Redesigning a minibinder against the allosteric domain of LeuA

The target was the allosteric (dimerisation) domain-containing protein of 2-isopropylmalate synthase LeuA, from Dietzia.

Target sequence: MEQFTRTFTAAQAESHSPASSRTTTERRIHPYTRRFERPLPPAFAAESAGMTWRTFCSTYAPENGPLRLRDWNDRALGRGEHHFEAIFSTTCSDASAVRAQATASGAIAACSEMLHGLGYGIEIERFHQHHRGSTWATMLYCTTGGNPEGAWAIGLGENSAEASVKAMLSAVARLY

Starting binder sequence: MKEAVLDALLDLIEPAREPVRELLELADREVLAVDIDGDVVVVEFDDGRTVTVRVVRADGSERVIVREQRR

Computed backbone of the complex, before any changes:
């Protein structure tokens, strides 16, 4: 919301000054918007304003979190239920991995159960998902049970489930 | 996209889940974006349509308002 207000305010044509024709739209477009041709949620856009794409990704999709997605599988069980299996790497420099599984209606529910069982429980407070071709982005605002301060996180993937699971792992990295 | 969205709605805005499910099944179109925040779901389709699903709560009742806009 804030960035829309700035843009429109700056575009008023009542001034006699040539500088009044300049708007905030002449500033750099957020690198996320350049890539997906869609705005970030207003609060996320405001928090990340001015970042390069590299800084944005390293901040909101950190690679040094306690869990990184190595493998993700599902199998339909019928009646809208699926069995999910995951392999998570536990450090950037360690070959050790953890396996998790859950039966759930979808990947987010399954991943939430897996994370709670591993001691990395998160609560999703806001959900946004965009895609452009084969590139998907899931953006989450998450909290943990004992801390009212949450964090934005992003996951990028080749499909909805991959992007969503990666976003949840990014949230763990930002909250734990 | 359908499964992830419905999962999120179950936790975030449960009353919107069935209206959104019907929207996604009946549209026969690719969904480009879903935004869920507060009591509002916004869905954008590849034909330029945007559908807003809002849950309004008053006096122990819930109403689901669906509004379609075309760009």

Every structure and every statement about binding here came from computation, not from measurement.

The first step made two substitutions in the binder, Leu12Ile and Asp35Phe. Leu12, in the first helix, had rested against the target's Glu125 and Arg126, while Asp35, in the first strand, had hydrogen-bonded to the target's His128 and His130. The result was a large predicted loss, so the starting design remained the reference, the best design so far. The variant could not be placed reliably on the target. Phenylalanine cannot make aspartate's hydrogen bonds, a plausible cause, though isoleucine may have contributed.

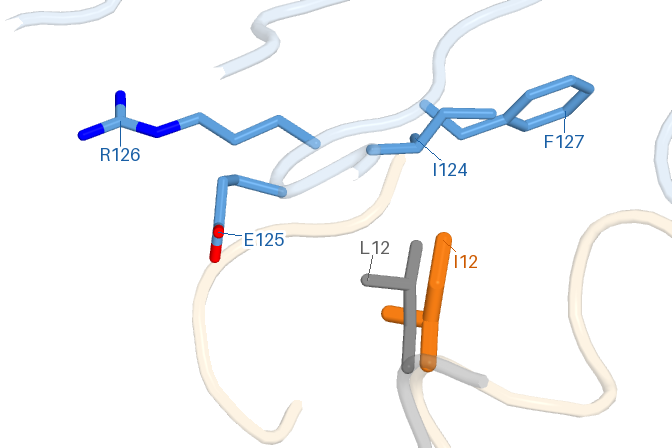
Leu12Ile laid onto the earlier pose near target residues Ile124 to Phe127, with the old side chain in gray, the new one in orange and the target in blue. These views use one predicted model apiece and draw its polar contacts as dashes; the discussion ignores those that don't recur across predictions.

The second step combined Leu32Phe, Asp35Tyr and Ile36Val, all on the first strand. Besides Asp35's histidine contacts, this involved backbone hydrogen bonds from Leu32 to the target's His131 and from Ile36 to its Phe127, against which Ile36 also packed. Computed binding fell steeply, and no dependable pose emerged. Bulky rings may fit poorly along this strand pairing, and valine offers Phe127 less surface, but the effects could not be separated.

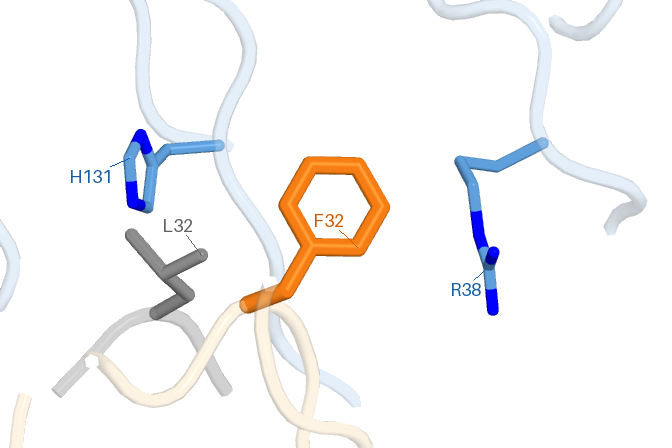
Leu32Phe beside the target's Arg38 and His131.

Next came Met1Gln, Asp35Tyr and Ile36Leu. Met1 had lain against the target's Gln129 and Trp136, and the other two residues had gripped its strand as before. The modelled interaction became much weaker, again without a credible pose. Replacing Asp35 was the common thread so far, though it had never been changed alone.

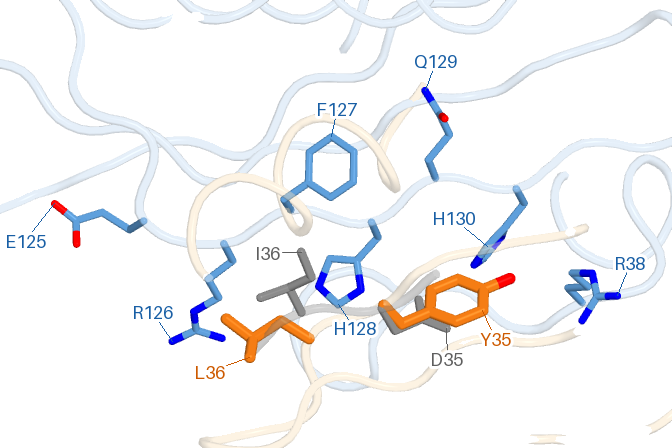
Ile36Leu and Asp35Tyr laid onto the earlier pose, with the target's Arg38 and Glu125 to His130.

Step four was Glu44Asp, on the binder's second strand, where glutamate had formed a salt bridge with the target's Arg38. This brought a predicted gain, and the variant became the reference. Aspartate kept the salt bridge and also packed against the arginine. Being one carbon shorter, it probably held the same charge in a snugger fit.

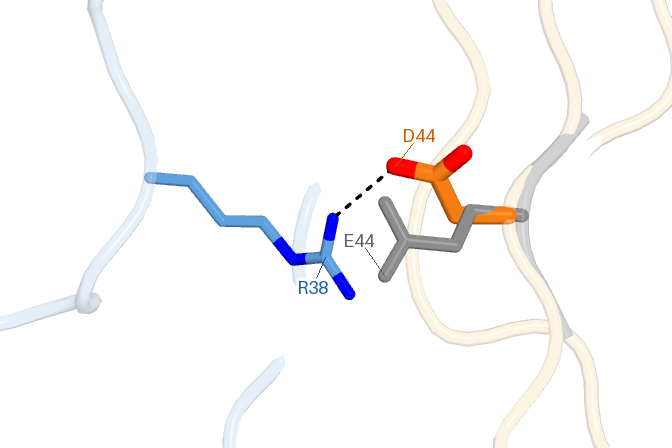
Glu44Asp beside the target's Arg38.

Step five introduced Val34Gln, Asp35Glu and Asp37Tyr. Val34 had paired its backbone with the target's Gln129, Asp35 had bonded to the histidines, and Asp37 had made a salt bridge with the target's Arg126. Computed binding dropped sharply, and the reference stood. With no trustworthy pose, the cause was uncertain. Keeping an acid at position 35 was not enough when a strand-favoring valine and the charge at 37 were also lost.

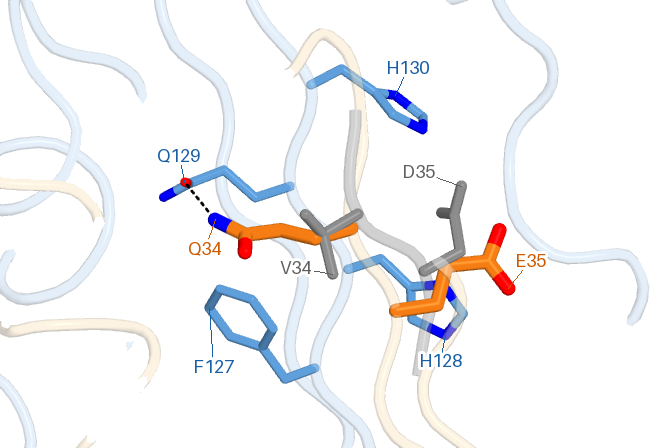
Val34Gln and Asp35Glu with target residues Phe127 to His130.

Step six paired Leu12Met with Asp37Glu. In the reference, Leu12 sat against the target's Ile124 and Glu125, and Asp37 still formed its salt bridge with Arg126. The modelled interaction got stronger, and both substitutions were carried forward. Met12 only grazed leucine's partners, while Glu37 gave up the salt bridge, lay against Arg126 and His128, and hydrogen-bonded to the histidine. The longer reach of glutamate was a plausible explanation, although neither change was tested alone.

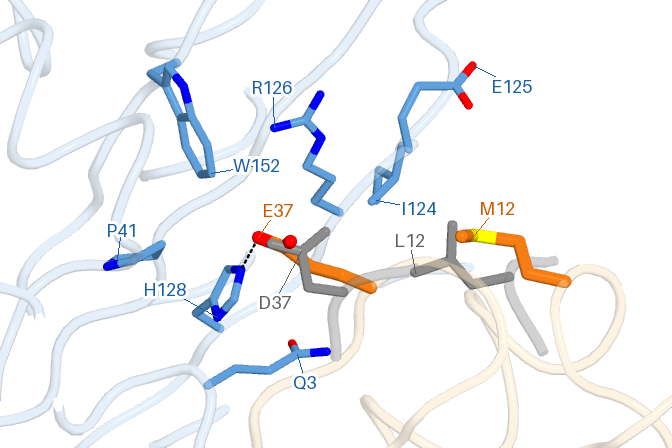
Leu12Met and Asp37Glu among target residues including Ile124, Glu125, Arg126 and His128.

Step seven tried Asp11Thr, at a position in the first helix with no persistent target contact. Computed binding was essentially unchanged, and the substitution was set aside. The pose moved, but threonine found no lasting partner either.

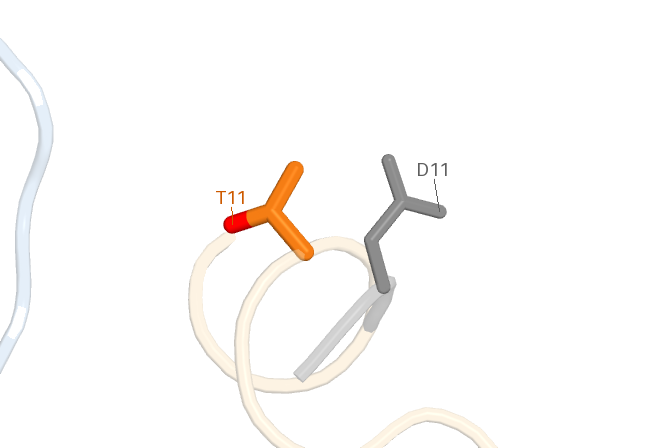
Asp11Thr, with no target residue near enough to be drawn.

In step eight, Val31Pro and Leu32Val altered the entry to the first strand, where both residues had bonded to the target's His131 through their backbones. The prediction held about level, so the reference stayed. Both bonds survived, though the binder's Glu30 lost its own hydrogen bond to His131. Proline has no backbone NH, so position 31 presumably bonded through its carbonyl.

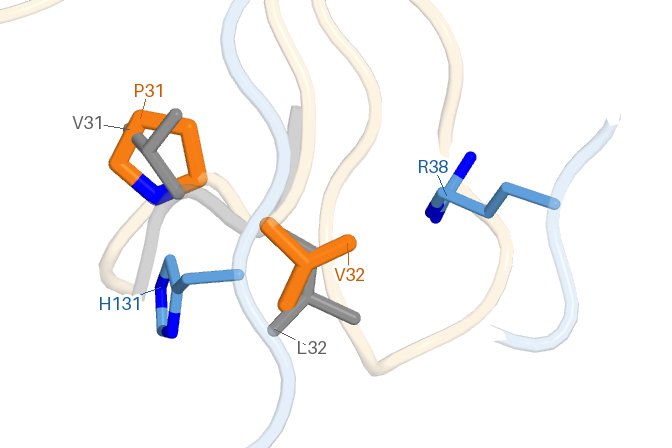
Leu32Val and Val31Pro near the target's Arg38 and His131.

Step nine made Ala33Pro and Asp44Glu. Ala33 had nestled against the target's Arg38 and His130, and Asp44 had engaged the same arginine. A large predicted loss followed, with no convincing pose. Glutamate at 44 had allowed a pose in the starting design, so proline was the likelier culprit, since it tends to disrupt a strand.

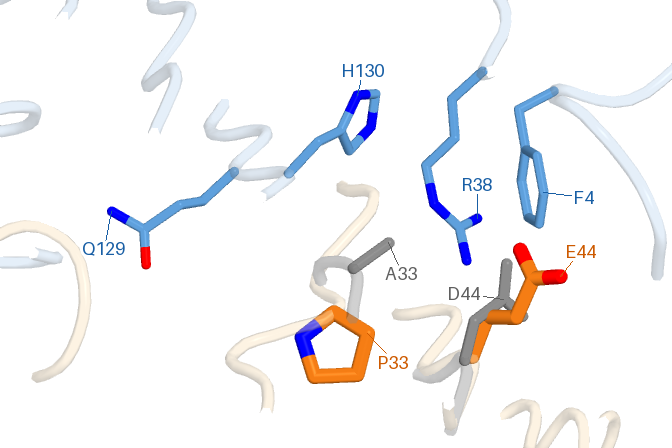
Asp44Glu and Ala33Pro laid onto the earlier pose, near the target's Phe4, Arg38, Gln129 and His130.

Step ten brought Glu3Trp and Ala8Ser to the first helix. Glu3 had hydrogen-bonded to the target's His82 while sitting near the like charge of its Asp74, and Ala8 had just brushed its Ile108. The modelled interaction was about as strong as before, and neither change was kept. In a shifted pose, Trp3 lay against the target's Gln129, His131 and Trp136, while Ser8 touched Ile108 and Ala109 and bonded to the latter's backbone. Meanwhile the binder's Met1 left Gln129, and its Asp7 lost contact with Gly106 and a bond to Ile108. The new contacts apparently only made up for the old.

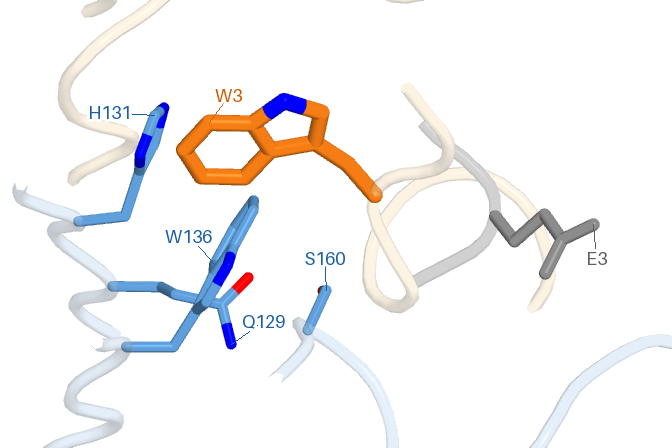
Glu3Trp with the old binder laid onto the new pose, near the target's Gln129, His131, Trp136 and Ser160.

Step eleven tested Leu32Val alone, at the residue paired with the target's His131. Computed binding went down, and leucine stayed. The backbone pairing persisted, so the contacts did not explain the loss. Pro31 may have offset this cost in step eight.

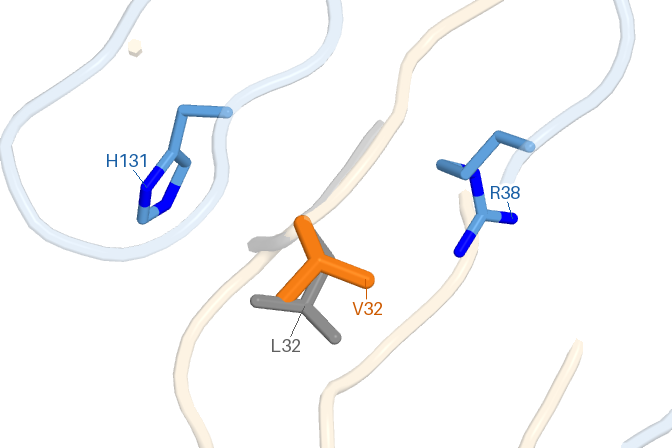
Leu32Val beside the target's Arg38 and His131.

Step twelve was Ala33Val with Glu37Val. Ala33 had touched the target's Arg38 and His130, and Glu37 its Arg126 and His128. The modelled interaction weakened greatly, leaving the reference in place. Val33 kept alanine's partners, but Val37 reached only Arg126. As the pose shifted, the binder's Met12 settled against Ile124, its Asp7 left Ala109, and its Glu30 and Asp35 lost hydrogen bonds to His131 and His130, respectively. Losing bonds to the target's histidines probably mattered, and extra bulk at 33 may have helped displace the strand.

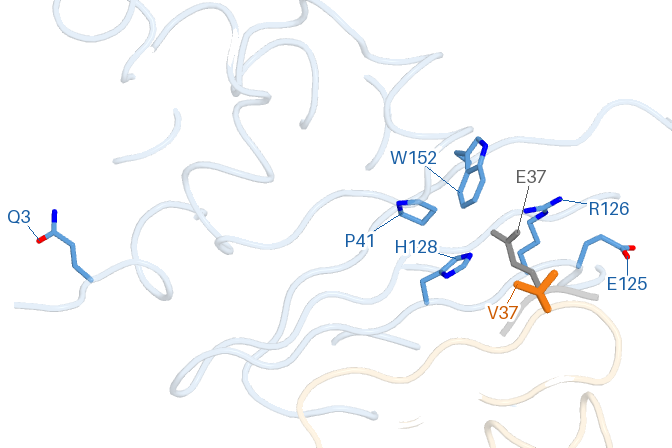
Glu37Val among target residues including Glu125, Arg126, His128 and Trp152.

Step thirteen combined Asp11Thr, Val56His in the third strand, and Asp59Gly in a loop. None of the old residues had touched the target consistently. There was a predicted gain, and all three entered the reference. The new residues made no lasting contact either, but the pose shifted, bringing the binder's Ala4 against the target's Ser160 and taking Asp7 off Ala109. Asp11Thr alone had been neutral, so the benefit probably needed one or both of the others, perhaps acting through the binder's shape or charge.

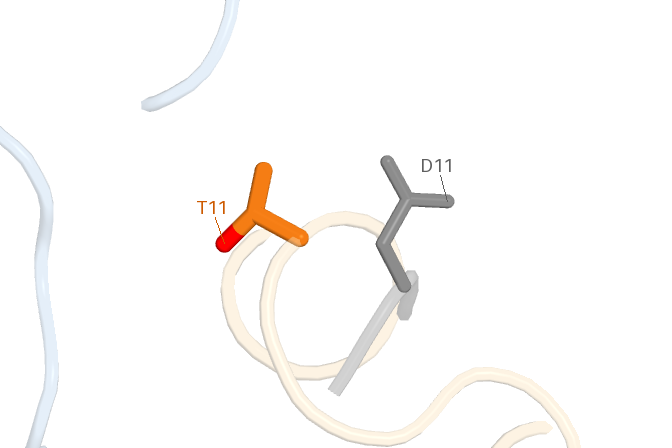
Asp11Thr, with no target residue within drawing range.

Step fourteen placed Gly38Pro in the loop after the first strand, where glycine had no regular target contact. Computed binding went down a long way, and glycine was retained. Pro38 skimmed the target's Glu125 and Arg126. The binder's Met12 gained contact with Ile124, Val34 with Phe127, and Glu37 formed a salt bridge with Arg126, while Ala4 left Ser160. These mostly added contacts did not account for the loss, but the turn may need backbone angles that proline cannot adopt.

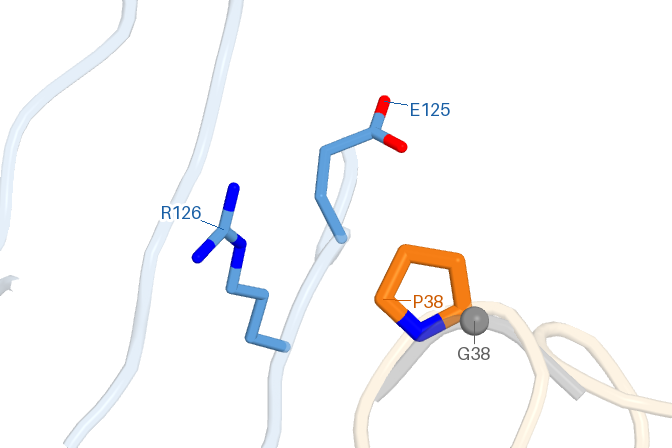
Gly38Pro near the target's Glu125 and Arg126.

Step fifteen joined Leu32Val to Val55Ile. Leu32 had paired with the target's His131, while Val55, in the third strand, had no sustained contact. The outcome was a large predicted loss. Val32 kept the pairing and Ile55 stayed clear of the target. The pose moved, with the binder's Met1 meeting His131, Met12 meeting Ile124, and Ala4 leaving Ser160. Valine at 32 had already cost something alone, and the larger isoleucine may have disturbed the binder's own packing.

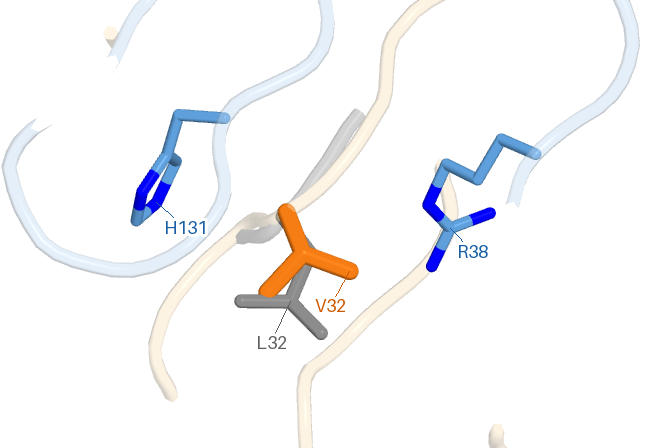
Leu32Val with the old binder laid onto the new pose, near the target's Arg38 and His131.

The best design was therefore that of step thirteen, carrying Asp11Thr, Leu12Met, Asp37Glu, Glu44Asp, Val56His and Asp59Gly. Its predicted binding was far better than the starting design's, and its interface was modelled with confidence.

Final binder sequence: MKEAVLDALLTMIEPAREPVRELLELADREVLAVDIEGDVVVVDFDDGRTVTVRVHRAGGSERVIVREQRR

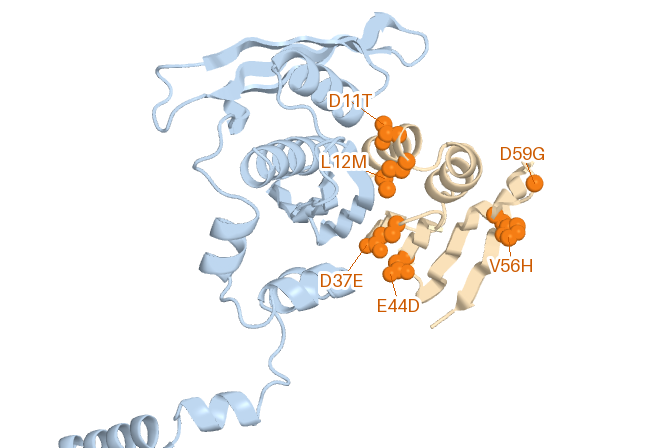
The final complex, with the target in pale blue, the binder in pale orange and the side chains that differ from the start as orange spheres.

The predictions favored a binder strand whose positions 32, 34 and 36 paired backbone to backbone with the target's His131, Gln129 and Phe127. Along it, the preferred design had leucine at 32, a small alanine at 33, and acids reaching the target's histidines: Glu30 to His131, Asp35 to His128 and His130, and Glu37 to His128. A short acid at 44 suited the target's Arg38. From the binder's helix, nonpolar Val5, Ala8 and Met12 joined Ile36 around the target's Phe127, and Asp7 bonded to the backbone of its Ala107 and Ile108. The binder's Met1 rested on Gln129 and Trp136, and Ala4 on Ser160.

The predictions argued against proline at binder position 38 and valine at 32, unless perhaps it followed Pro31. They also disfavored replacing Asp35, putting proline or valine at 33, and removing the acid at 37, though those changes were only ever seen alongside others.